The target is a DUF6879 domain-containing protein from Pseudonocardiaceae: MPELISGEAFSALFREFDSSAWRWEAQGTYNQPDEVEPWQRWRDGVPVLQDLDWLRPWLDEIQAATESGKVFQRVRMLTEPLTEYLRWQMEVTPANLAAGEEIWLLTQAAASRLGLPEHDFWIFDRMKVAVLHYGAQGLIGAEIVTEPATVARYEQWRKIACVEAVSYEDFVKT

Our starting design is a 71-residue minibinder: MRLSRERVREIVERLREFFDDRDFEEVDEVYRAISYGNRAVYYVRLRSGDTVSRYYVLFKDGELVIHLKLR

A model of the two together, with the target as the first chain:
Amino acid sequence: MPELISGEAFSALFREFDSSAWRWEAQGTYNQPDEVEPWQRWRDGVPVLQDLDWLRPWLDEIQAATESGKVFQRVRMLTEPLTEYLRWQMEVTPANLAAGEEIWLLTQAAASRLGLPEHDFWIFDRMKVAVLHYGAQGLIGAEIVTEPATVARYEQWRKIACVEAVSYEDFVKT
Amino acid sequence: MRLSRERVREIVERLREFFDDRDFEEVDEVYRAISYGNRAVYYVRLRSGDTVSRYYVLFKDGELVIHLKLR
Repeated sequence: MPELISGEAFSALFREFDSSAWRWEAQGTYNQPDEVEPWQRWRDGVPVLQDLDWLRPWLDEIQAATESGKVFQRVRMLTEPLTEYLRWQMEVTPANLAAGEEIWLLTQAAASRLGLPEHDFWIFDRMKVAVLHYGAQGLIGAEIVTEPATVARYEQWRKIACVEAVSYEDFVKT
Repeated sequence: MRLSRERVREIVERLREFFDDRDFEEVDEVYRAISYGNRAVYYVRLRSGDTVSRYYVLFKDGELVIHLKLR
């Protein structure tokens, strides 16, 4: 297994990029420890946007980055039908958009047809890839890749996904 | 978070443009859930007789760009 970064070293990536951060979200459900309680409160009927303390630090950081002109974007794979996790996240997403994050959606069928990877990753500044490794209790860590040929492969996947993805804004209109 | 009457009127006006072909009698609850600069999300509860519908609506630069119906 390659060396993985985690904790503060991983978190620092989101403060240290210069111009762009782009994410492929390939899983229909994530078992992140900090999402367990707010996800359960949503099941219990607590309105999502009255219950944002767990997410506020991320939203504030994203707003600061996007107000400075950086681009923060993700493409999220949607299962067919949506998992309960994704149904919850769709209600959270307006808060991310308010902070300036761009969120795009791609169906599972389209992702398969396009040959997009089944693993998650970030691309920073179109030159540094963080390949995410998940376990039973959420993110284990990220493998950092800067070798040019490998980065070019991930950039190709980004371009392919971006052609087919639909913005959250357009998706919810239908 | 409490909104001015003028702001509530503006939100209701934009909602009526969207819901023009839908039956609702009043907006019985509106509040600002979160805001960052020129972007804000509001919670909105619409009533028509005994029927209640709930939405998050996102405004950007004063324009309604998202309306998400809540379960």

The site on the target is mostly helical. It includes Trp42, a loop from Gly45 to Leu52, a stretch from Arg56 to Gln63, another from Met90 to Ala99, and a patch from Tyr168 to Lys173. The binder lays the face of a four-stranded sheet across it. Every structure and binding effect I describe comes from computational prediction, not from a laboratory test.

We begin with three substitutions in the binder: tyrosine 36 to phenylalanine, arginine 39 to proline and leucine 68 to alanine. I'd call this a heavy loser for predicted binding, with no reliable placement on the target. Originally, Tyr36 hydrogen-bonds to target Asp60, Arg39 hydrogen-bonds to the backbone of target Ala98, and Leu68 rests against target Glu91. The new side chains cannot make those bonds, and proline suits strands poorly, but we cannot single out a culprit.

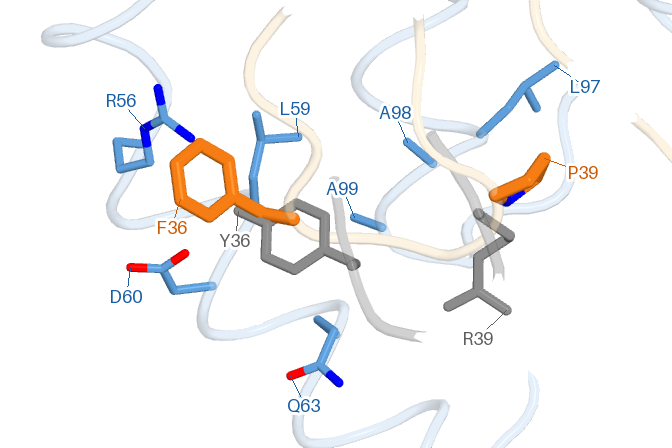
Tyrosine 36 to phenylalanine and arginine 39 to proline, overlaid on the earlier pose near target Asp60, Gln63 and Ala98, with old side chains gray, new ones orange and target residues blue. These views use one predicted model apiece and draw its polar contacts as dashes; only those that persist from model to model count as bonds in the text.

If you change arginine 39 to isoleucine, leucine 68 to phenylalanine and arginine 71 to methionine, predicted binding goes sharply down. Again, no trustworthy complex emerges. The binder's arginines donate hydrogen bonds to the target backbone at Ala98 and Trp42, which their greasy replacements cannot do. That may matter, as may the added bulk at 68.

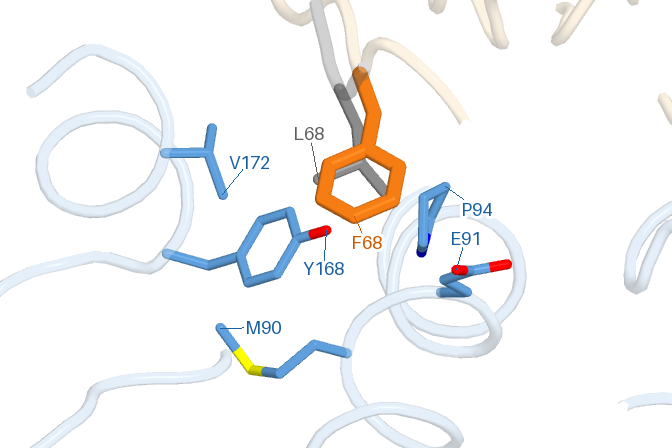
Leucine 68 to phenylalanine, near target Glu91, Pro94 and Tyr168.

Now take phenylalanine 18 to arginine, histidine 67 to alanine and lysine 69 to glutamate. The predicted effect is favorable for binding, and this becomes the best design so far. Arg18, in the binder's helix, just brushes target Lys173, where phenylalanine had no lasting contact. Position 67, on the fourth strand, gives up a faint touch on target Val172, and 69 stays off the interface. The contacts don't explain the gain, and the three substitutions share the credit.

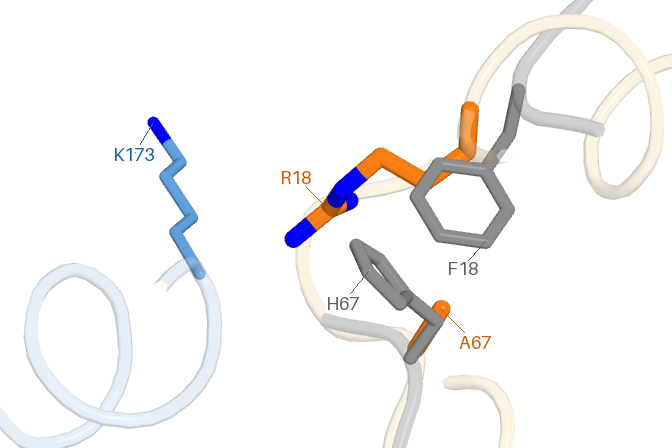
Phenylalanine 18 to arginine and histidine 67 to alanine, with target Lys173.

The outcome of arginine 32 to leucine is a predicted gain in binding, so we carry it forward too. Neither side chain holds a contact with the target from this first-strand position. Elsewhere, binder Ile34 regains target Ala95, binder Tyr43 meets target Pro47, and binder Tyr56 recovers a hydrogen bond to the backbone of target Leu49, while binder Tyr31 lets go of target Gln50. I infer an indirect effect, perhaps on how the sheet sits.

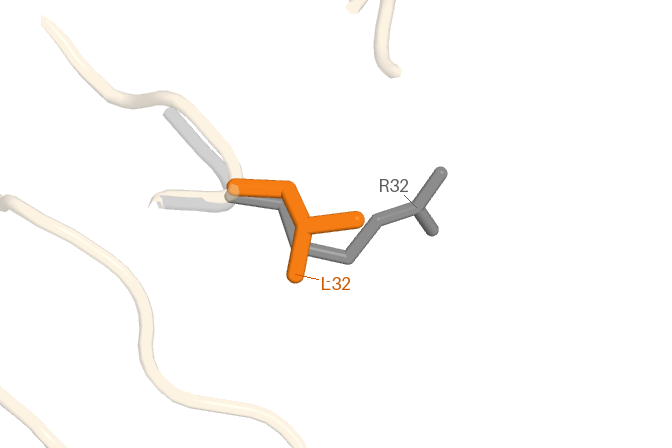
Arginine 32 to leucine, with no target residue near enough to draw.

For tyrosine 36 to phenylalanine, valine 41 to isoleucine and arginine 71 to aspartate, the summary is a large predicted setback against the best design so far. The binder's Phe36 still lies against target Leu59, Gln63, Ala98 and Ala99, but has no hydroxyl for Asp60. Its Ile41 additionally reaches target Ala98. Its Asp71 leaves target Trp42 and puts a negative charge near target Glu91. The lost hydrogen bond and charge repulsion are both plausible causes, though neither is isolated.

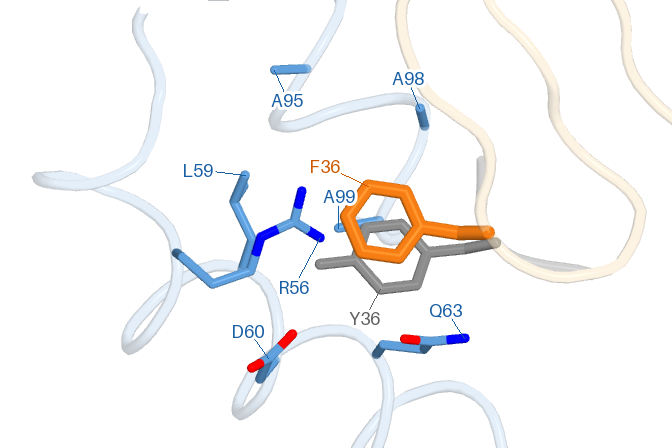
Tyrosine 36 to phenylalanine, among target Leu59, Asp60, Gln63 and Ala98.

With isoleucine 34 to tryptophan, arginine 39 to serine and tyrosine 56 to methionine, predicted affinity falls steeply, and the binder's position becomes uncertain. In the best design so far, Ile34 fits against target Leu52, Arg56 and Ala95, Arg39 covers target Ala98, and Tyr56 hydrogen-bonds to the target backbone at Val48 and Leu49. Tryptophan may be too big and serine too short, but these are guesses.

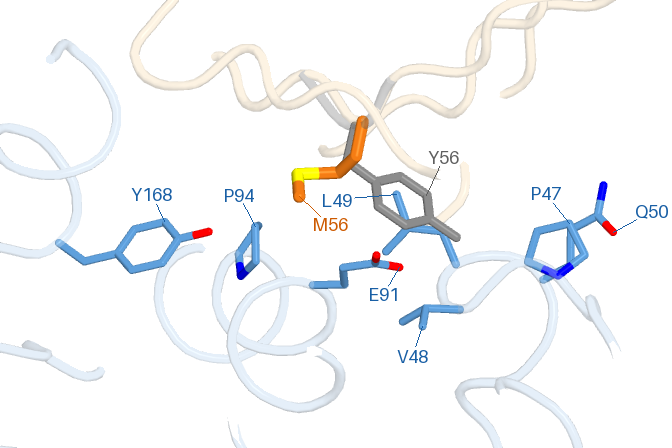
Tyrosine 56 to methionine, beside target Val48, Leu49 and Gln50.

I'd call leucine 70 to arginine neutral for predicted binding, and we keep the leucine. This binder loop residue trades packing against target Glu91 for a salt bridge with it. Exposed salt bridges often earn little, because water already satisfies both charges, and that may be so here.

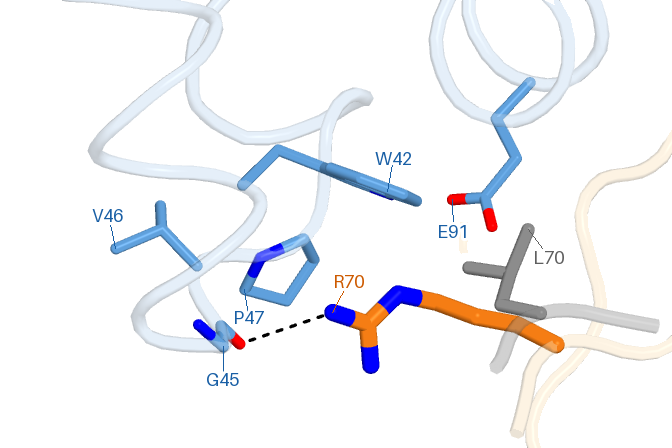
Leucine 70 to arginine, near target Glu91 and Trp42.

If you change arginine 54 to histidine, predicted binding goes down. On the binder's third strand, arginine only grazes target Gly45, and the shorter histidine makes no lasting contact. Binder contacts with target Trp42, Pro47 and Pro94 also disappear. Losing arginine's reach or charge may be responsible, but so faint a contact explains little.

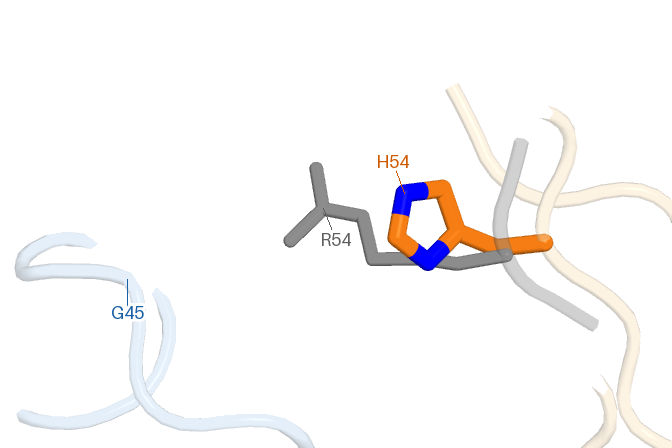
Arginine 54 to histidine, with target Gly45.

Next comes tyrosine 56 to isoleucine, and its predicted effect on binding is neutral. The binder gives up tyrosine's hydrogen bonds to the target backbone at Val48 and Leu49. Isoleucine instead nestles against target Leu49, Glu91 and Pro94, while binder Tyr31 gains hydrogen bonds to target Gln50. These seem to compensate, and we stay with tyrosine.

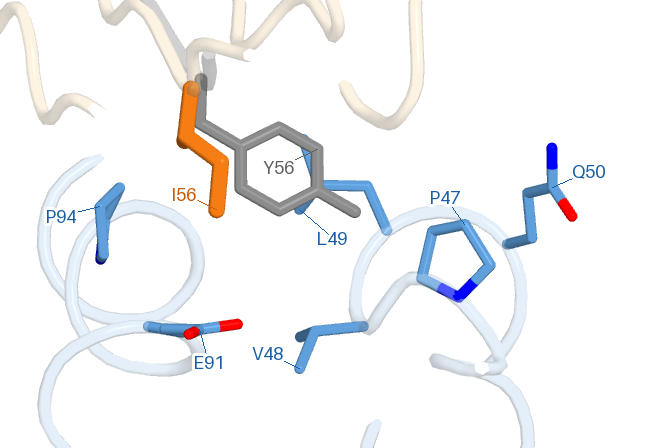
Tyrosine 56 to isoleucine, between target Leu49, Glu91 and Pro94.

The outcome of alanine 33 to tryptophan is a large predicted loss of binding. On the binder's first strand, alanine touches only target Leu49. Tryptophan adds target Val48, Leu52 and Ala95, plus a hydrogen bond to the Leu49 backbone. Yet binder Ile34 parts from target Arg56, and binder Arg71 loses its backbone hydrogen bond to target Glu91. The big ring probably forces the sheet into a poorer fit.

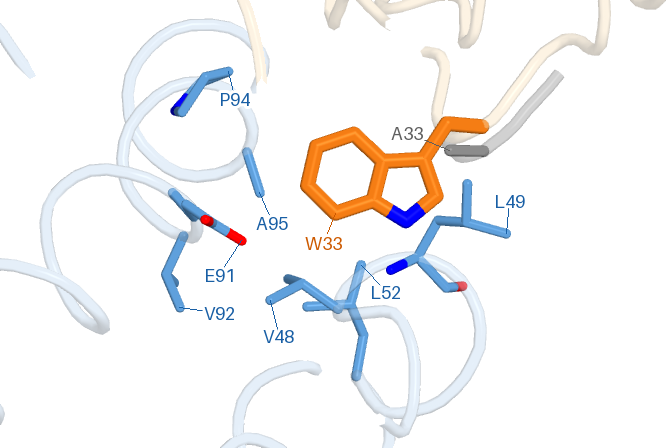
Alanine 33 to tryptophan, among target Val48, Leu49, Leu52 and Ala95.

For glutamate 25 to leucine, serine 48 to valine and isoleucine 66 to glycine, the summary is a predicted setback. Binder positions 25 and 48 stay clear of the target. Binder Ile66, on the fourth strand, sits against target Leu97, Tyr168, Glu169 and Val172, whereas glycine only skims the last two. Lost hydrophobic packing is the likeliest cause, though the other substitutions may contribute.

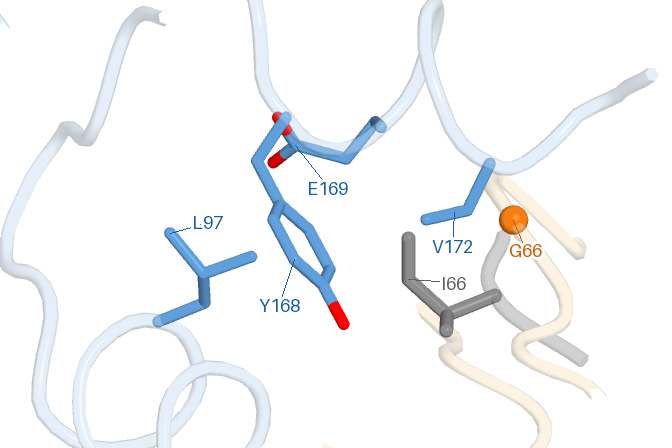
Isoleucine 66 to glycine, facing target Leu97, Tyr168, Glu169 and Val172.

With arginine 39 to lysine, predicted affinity stays about where it was, so arginine remains. Both lie against target Ala98 from the binder's second strand, and the other contacts hold. One long, flexible, positive side chain apparently stands in for another.

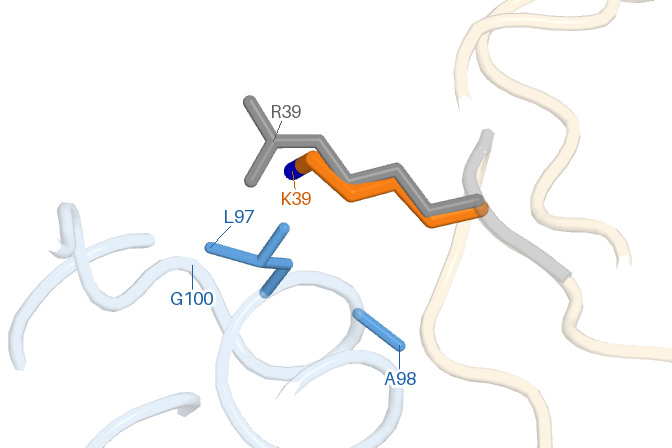
Arginine 39 to lysine, near target Leu97, Ala98 and Gly100.

I'd call arginine 39 to tyrosine a heavy loser for predicted binding. The ring keeps target Ala98 and adds Leu97, but the binder loses its hold on target Trp42 and Ala95. Given the lysine result, I infer that this position prefers flexibility, positive charge, or both.

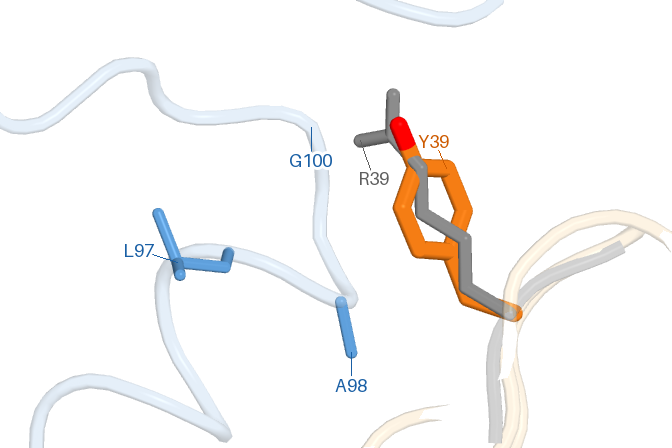
Arginine 39 to tyrosine, near target Leu97, Ala98 and Gly100.

If you change valine 41 to leucine, predicted binding stays put, and we keep the valine. From the binder's second strand, leucine retains target Leu49 and Pro94 and extends to Ala95 and Ala98. Meanwhile, binder Tyr36 loses target Ala98 and binder Ile34 loses target Arg56, so the extra packing seems to be offset nearby.

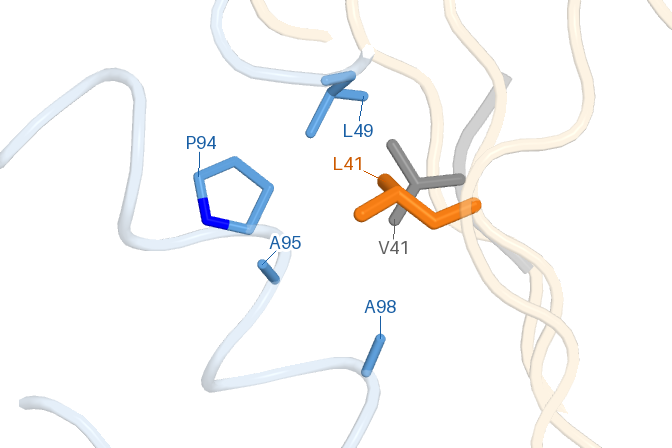
Valine 41 to leucine, among target Leu49, Pro94, Ala95 and Ala98.

Now take isoleucine 66 to tyrosine, whose predicted effect is strongly unfavorable for binding. Tyrosine keeps isoleucine's partners and adds target Pro94, but more distant binder residues slip off target Pro47, Val48 and Arg56. Taken with the glycine design, this suggests the patch suits a medium-sized hydrophobic side chain.

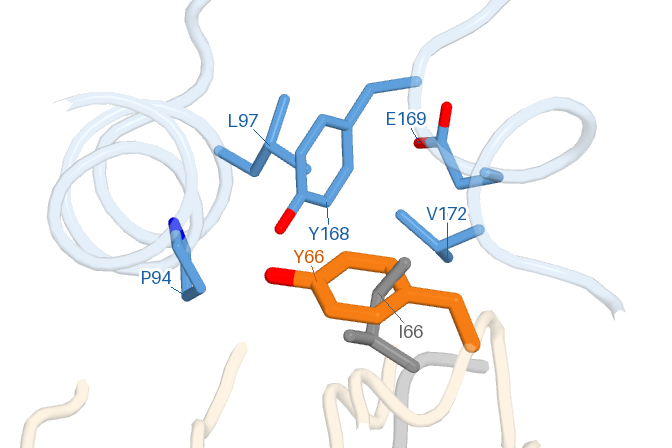
Isoleucine 66 to tyrosine, facing target Pro94, Leu97, Tyr168 and Val172.

The best design overall therefore carries phenylalanine 18 to arginine, arginine 32 to leucine, histidine 67 to alanine and lysine 69 to glutamate. It is predicted to bind far better than the starting design, with a confidently modelled interface.

Here is its sequence: MRLSRERVREIVERLRERFDDRDFEEVDEVYLAISYGNRAVYYVRLRSGDTVSRYYVLFKDGELVIALELR

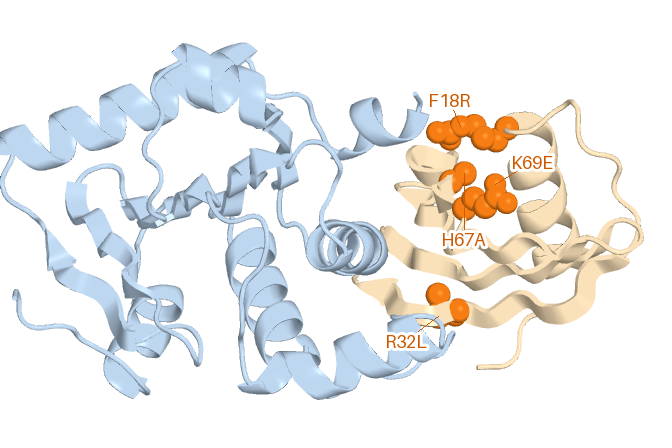
The whole final complex, with the target pale blue, the binder pale orange and side chains that differ from the start as orange spheres.

So what does this target want? The predictions favor a sheet with closely fitted hydrophobic side chains: the binder's Ala33 against target Leu49, its Ile34 against target Leu52 and Ala95, valine or leucine at 41 against target Pro94, and its Leu58, Ile66 and Leu68 across target Pro94, Leu97 and Val172. They favor arginine or lysine at binder position 39, and arginine over histidine at 54. Binder Tyr36, bonded to target Asp60, and binder Arg71, against target Trp42, look worth keeping, although neither is tested alone. Binder position 56 accepts tyrosine or isoleucine, and 70 accepts leucine or arginine.

The predictions disfavor aromatic rings at binder positions 33, 39 and 66, even though each adds contacts, and probably glycine at 66. The predicted gains come from positions with little or no direct contact, so preserve the fit of the binding face and explore the residues around it.